# Designing a minibinder against Cyan10605_1937

A tryptophan projects from a helix in the middle of the binding site on Cyan10605_1937, a UPF0102 protein from Cyanophyceae. A helical minibinder of 73 residues meets this site with its second and third helices.

Target sequence: MKKIGSLGEKIIAQWLINKGYSVIESNWHCRWGEIDLIVINKSLKEIIFVEVKTRSIKNWDDNGLYSINNKKQEKLWLTASLFLEKNQIFTDWNCRFDIALLTYKKLTNFGTVFSVNDNCLRPKFNYEGYQFEMVDYLENAF

Starting binder: QDEDKEVDELLKEIVREVQKLEKKVKSPDDLVEKLVRIVFKYAKGKSPAVRNKLLKFMYLMIMKISKEAEKKQ

Predicted starting complex, target first:
């Protein structure tokens, strides 16, 4: 539950680091809400607010996974605005909101080492006794 | 170019709505919250390029609000 979501966030953070992003905050909170990951690309002057959705593969339902309701999107915009106010070094930077979509299943017989399979349509990550699968990564989702 | 025209038209509407609010807001936080709500309303369903330009406008307005609030302390 909370532990699985936290593992999903760590997987996406490492995946983004491997793609050349720098993670500057994880699970950032303020008076208006929270943001799962905040990452930057210094060379492009881009700051990205990432929402990580992690669901059990047994309970997977595509209808709801690819969307975040308008109320939550507005709240994420509001929460990000406070981050930018407190971190005014990003004055000239472009901002966007991404959604990372993961499913997971338990491993019954596993190695404990983090691993990545990037050569398939949906990358897989073995981590902490689970296999996570990235269903999609939606840039500029909202 | 067409996106720039669209952004300009959207910004005019946003500014008009924000100006209506200035008489009703009770704090800098109240203004920020209402500004975000207005910008989000106009950005919804737009292309990523248009949304990102509206986001940048919103960010710059929030910076001005913060500076003005700081001066009043």

All structures and effects here are computed, with each outcome resting on how a structure prediction rates the interface. Every variant is built on and compared with the baseline, the best design so far. Substitutions always refer to the binder.

## Around the target's Trp77 and Cys95

What does F40L do in helix 2?

Result: The variant is predicted to bind more weakly. Like phenylalanine, leucine lies against the target's Gln73, Glu74 and Trp77, but a flat ring may cover that surface better.

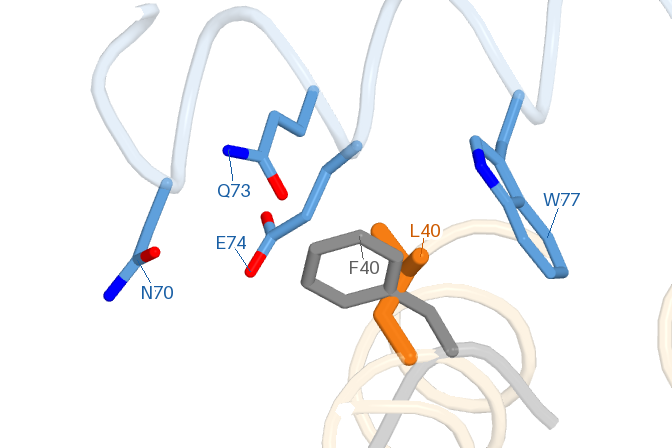
F40L beside Asn70, Gln73, Glu74 and Trp77, with the old side chain gray, the new one orange and the target blue. Only one of the repeated predictions is pictured each time, with dashes for its possible hydrogen bonds; the description keeps to bonds found in a majority of the models.

How does N52H fare in helix 3?

Result: The prediction is about level, so asparagine stays. Histidine gives up a hydrogen bond to the target's Asn140, but rests against Asn94 and Cys95 and bonds to the Cys95 backbone, apparently an even trade.

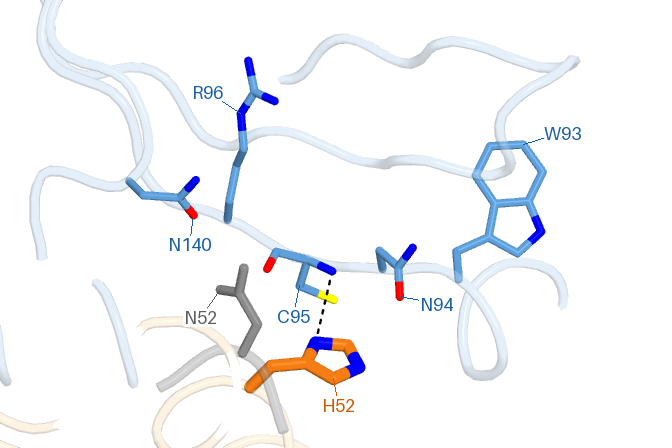
N52H with the target's Asn94, Cys95 and Asn140.

One turn along, what comes of K56M?

Result: The modelled interface deteriorates. Lysine only grazes the target's Thr91, Asp92 and Asn94, and methionine only grazes Trp93 and Asn94. Such faint contacts leave the loss unexplained.

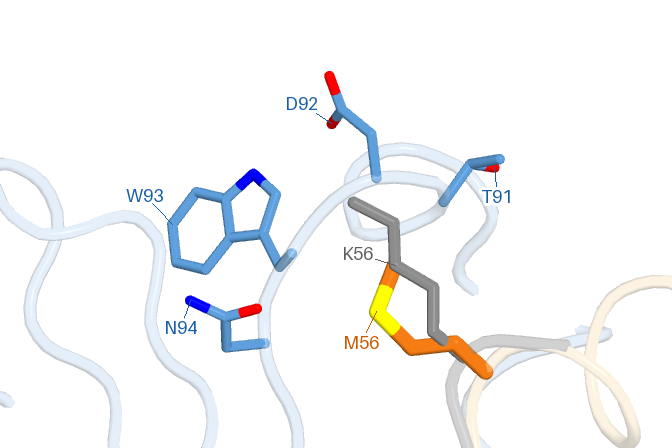
K56M near target residues Thr91 to Asn94.

What happens with F40H?

Result: It comes out ahead in the prediction and becomes the baseline. Histidine keeps phenylalanine's contacts, reaches the target's Asn70 and hydrogen-bonds to Gln73. A polar ring seems suited to a patch where polar side chains surround Trp77.

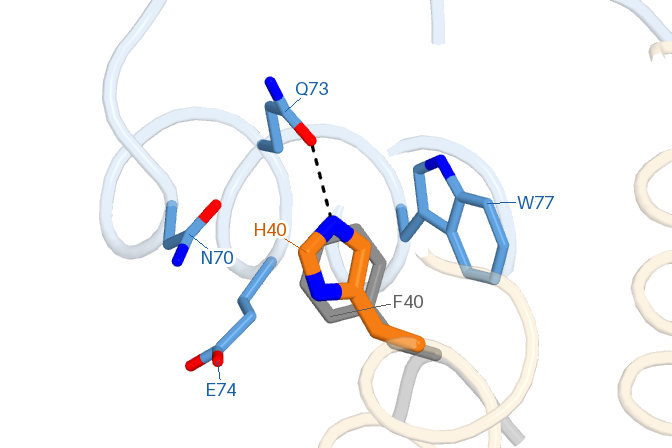
F40H among the target's Asn70, Gln73, Glu74 and Trp77.

And V36W, a turn earlier in helix 2?

Result: Predicted binding is far weaker, and the model cannot place the binder with confidence. Valine sits against the target's helix at Leu78, where there is probably no room for tryptophan.

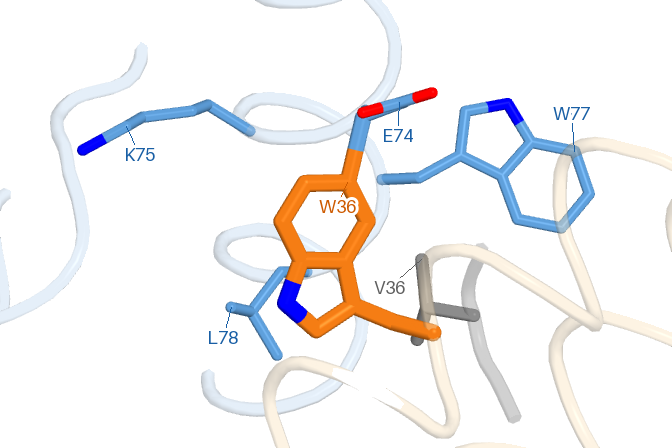
V36W with the target's Glu74, Trp77 and Leu78.

## Along helix 3 and across to helix 2

What is the effect of S66K, late in helix 3?

Result: The variant is predicted to bind more tightly and is carried forward. Serine's hydrogen bond to the target's Glu85 becomes a salt bridge, and this pairing of opposite charges plausibly supplies the gain. The binder's Tyr59 also settles against Glu85, and its Lys56 bonds to the target's Thr91 backbone.

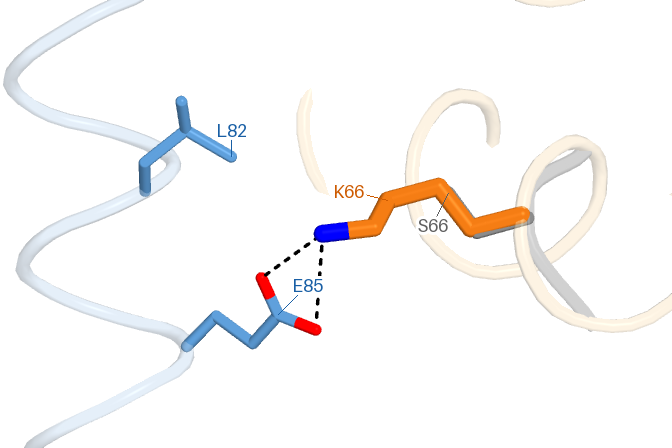
S66K beside the target's Leu82 and Glu85, with the old binder laid onto the new pose.

How do two aromatics, V36W/K56F, perform together?

Result: The pair falls far behind in the prediction, with no reliable binding arrangement. Phenylalanine cannot make lysine's side-chain hydrogen bonds to the backbone of the target's Thr91 and Trp93. However, V36W alone is similarly disruptive, so the effect of K56F is unknown.

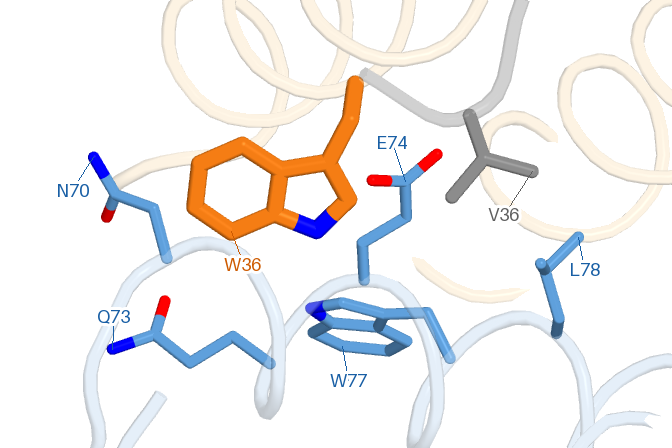
V36W near the target's Glu74, Trp77 and Leu78.

What about the shorter side chain of N52S?

Result: Weaker binding is predicted. In the current baseline, the binder's Asn52 hydrogen-bonds to the target's Asn94 and the Cys95 backbone. Serine keeps only the backbone bond, perhaps because it lacks the reach of asparagine or histidine.

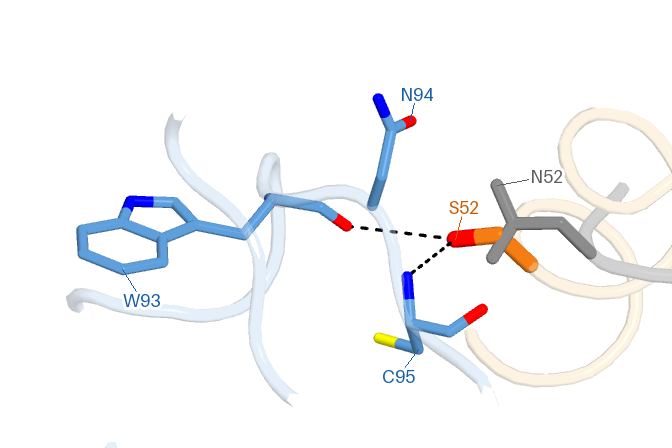
N52S with the target's Trp93, Asn94 and Cys95.

Does K71A, near the binder's C-terminus, matter?

Result: The modelled interface is essentially unchanged, and the baseline stands. Neither side chain has a lasting contact with the target.

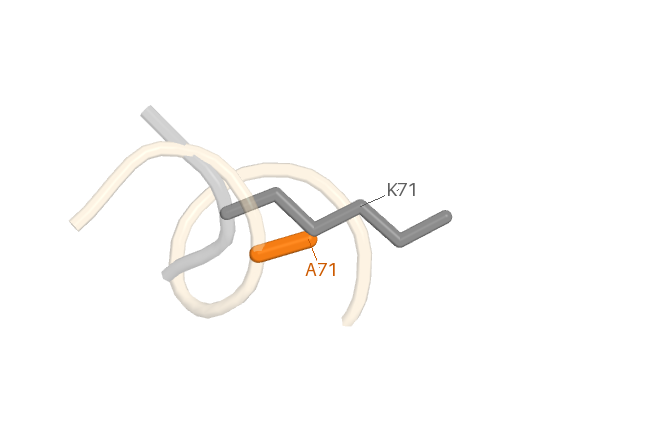
K71A, with no target residue close enough to draw.

## The target's Trp32 loop and the center of the site

What follows from E33K/R37V in helix 2?

Result: This variant comes out behind in the prediction. Position 33 still touches the target's Trp32, and position 37 its Glu74, but valine offers that acid no positive charge. The binder's Lys56 also loses its bonds to the target backbone, and its Lys66 lies near the like-charged target Arg31. The two substitutions' shares cannot be separated.

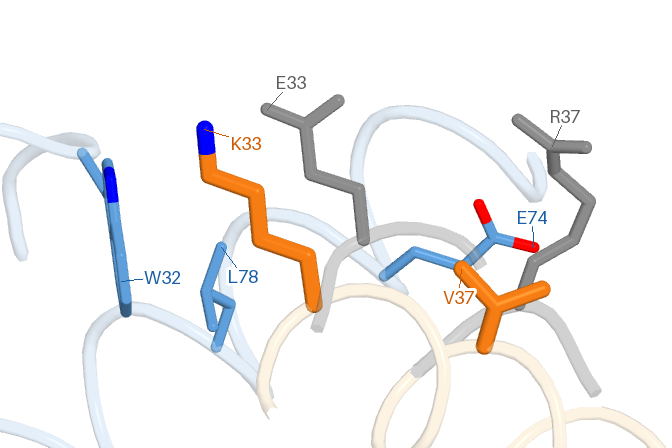
E33K/R37V with the target's Trp32, Glu74 and Leu78.

What does L55R do in the middle of helix 3?

Result: Predicted binding holds about steady, and leucine is retained. Leucine nestles against the target's Trp77, Cys95 and Phe97. Arginine keeps the aromatic contacts and hydrogen-bonds to the backbone of Cys95 and Phe142, which may offset the cost of putting a charge in a hydrophobic pocket.

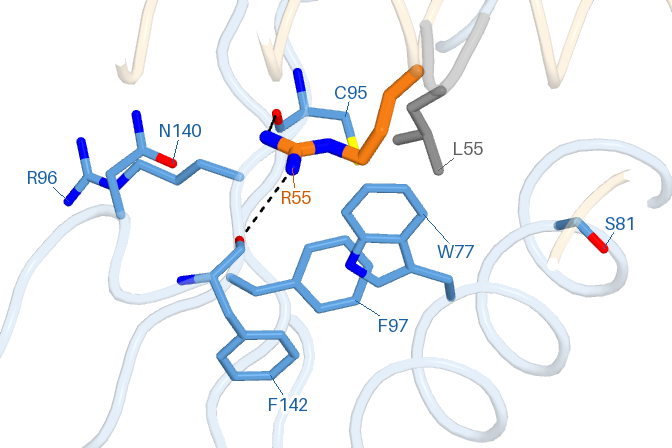
L55R among the target's Trp77, Cys95, Phe97 and Phe142.

How does Y59H/K66R compare?

Result: The prediction is a near tie, so neither is kept. Histidine retains tyrosine's contacts with the target's Leu84 and Thr91 but drops Ser81 and Glu85. Arginine preserves the Glu85 salt bridge while approaching the target's positive Arg31. Opposing effects could be hidden in the pair.

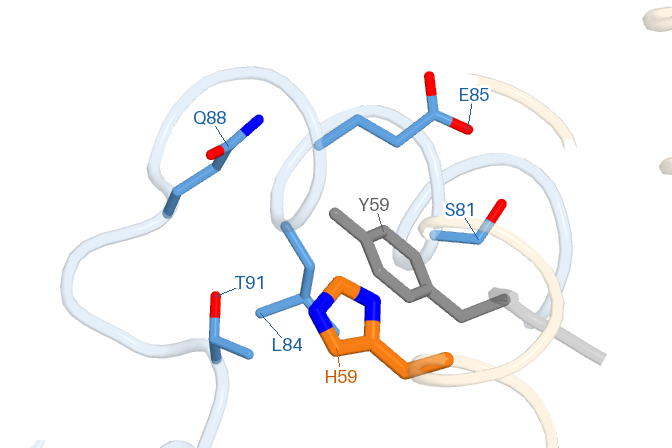
Y59H with the target's Ser81, Leu84, Glu85 and Thr91.

And the conservative pair R51K/L55I?

Result: The modelled interface deteriorates. Arginine bonds to the target's Asn140 backbone and lies against Phe142, whereas lysine scarcely reaches either. Isoleucine, branched closer to the backbone than leucine, loses the target's Phe97. Either loss could be responsible.

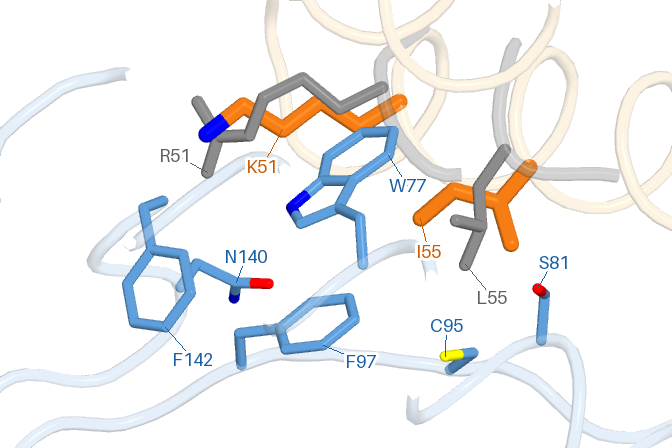
R51K/L55I with the target's Trp77, Phe97, Asn140 and Phe142.

## The rims and the Phe97 pocket

What happens when E33Y puts a ring in helix 2?

Result: The variant is predicted to bind much more weakly. Glutamate rests on the target's Trp32, while tyrosine merely brushes Trp32 and Leu78. Farther away, the binder's Asn52 loses its bonds to the target's Asn94 and Cys95, suggesting that the bulky ring shifts the whole binder.

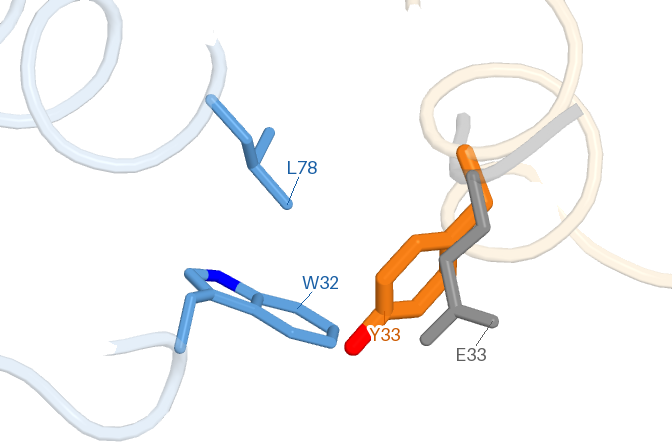
E33Y near the target's Trp32 and Leu78.

What of P48V, at the start of helix 3?

Result: It lands far behind in the prediction. Both residues touch the target's Asn140, so that contact does not explain it. Proline may set the geometry of the helix's first turn, which would fit the loss of the binder's Asn52 hydrogen bonds just downstream.

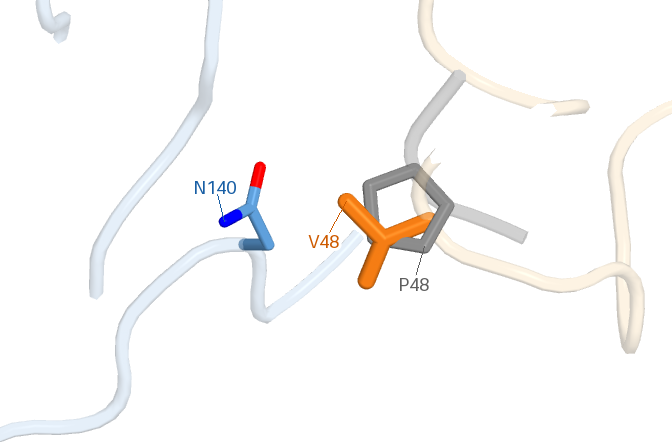
P48V beside the target's Asn140.

How does E33L/L55F, spanning both helices, turn out?

Result: The modelled interface improves, and this becomes the baseline. Leucine keeps the contact with the target's Trp32 using a nonpolar side chain. Phenylalanine retains the target's Trp77, Cys95 and Phe97 and extends to Ala80 and Leu84. A better-filled pocket is a plausible reason, though neither substitution is tested alone.

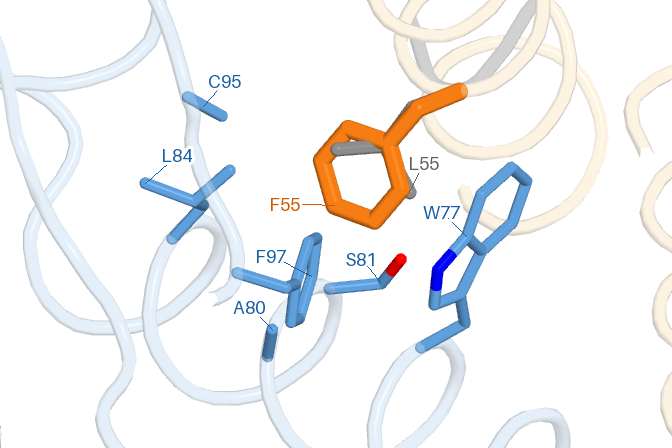
L55F among the target's Trp77, Ala80, Leu84, Cys95 and Phe97.

Does the branching of L33I make a difference?

Result: Predicted binding is much the same, and leucine remains. Both isomers lie against the target's Trp32, which seems indifferent to their shape.

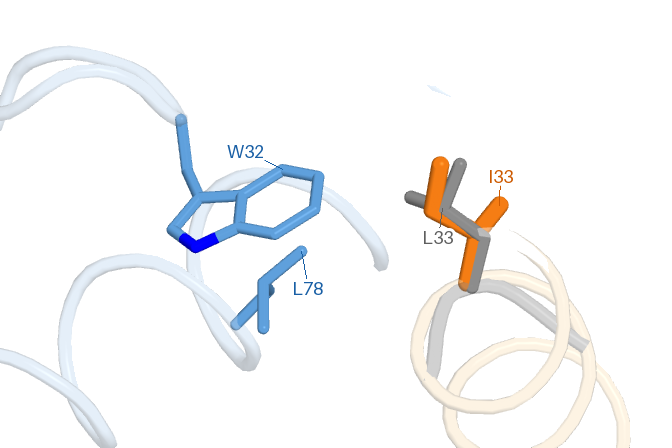
L33I with the target's Trp32 and Leu78.

What does V36H/F55R bring?

Result: Much weaker binding is predicted. Histidine hydrogen-bonds to the target's Ser81, but the binder's Asp29, Val32 and Arg37 lose packing contacts, as though helix 2 were pushed aside. Arginine bonds to the target's Cys95 backbone yet gives up Ala80 and Leu84. It matched leucine earlier but now replaces phenylalanine, so both substitutions may contribute.

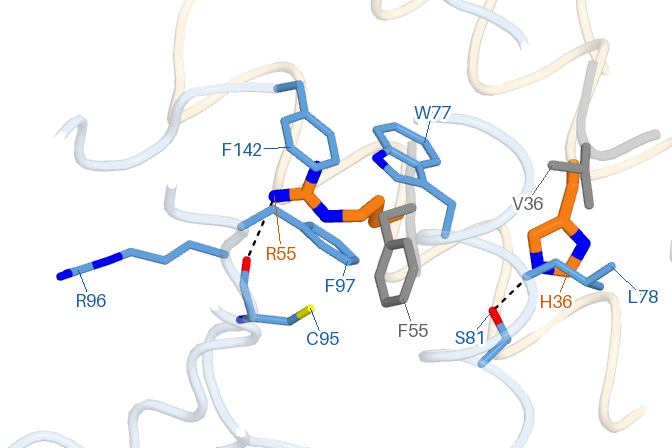
V36H/F55R with the target's Trp77, Leu78, Ser81, Cys95 and Phe97.

## What the target wants

The best design carries E33L/F40H/L55F/S66K. It is predicted to bind far more tightly than the starting binder, with a confidently modelled interface.

Final binder: QDEDKEVDELLKEIVREVQKLEKKVKSPDDLVLKLVRIVHKYAKGKSPAVRNKLFKFMYLMIMKIKKEAEKKQ

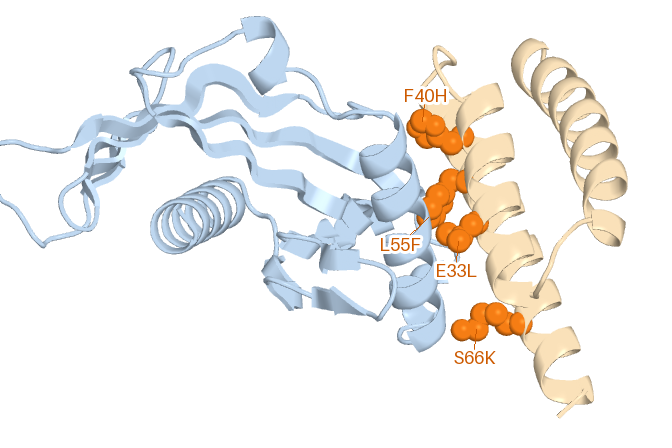
The final complex, with the target pale blue, the binder pale orange and the side chains that differ from the start as orange spheres.

The predictions favor enclosing the target's Trp77 from both binder helices. At binder position 40 they prefer a polar ring, histidine, that can bond to the target's Gln73. The best design fills the pocket between the target's Trp77, Leu84 and Phe97 with phenylalanine at 55, and covers the target's Trp32 with leucine at 33, where isoleucine does about as well. Those two choices earn their gain as a pair.

Around this core, the predictions favor a positive charge at 66 for the target's Glu85, and a polar side chain longer than serine at 52 for its Asn94 and Cys95. They also support keeping the binder's Val36, Pro48 and Lys56 and, on the less direct evidence of paired substitutions, Arg37 and Arg51.

The largest predicted losses come with rings at 36, tyrosine at 33 and valine in place of Pro48, so these are the changes to avoid.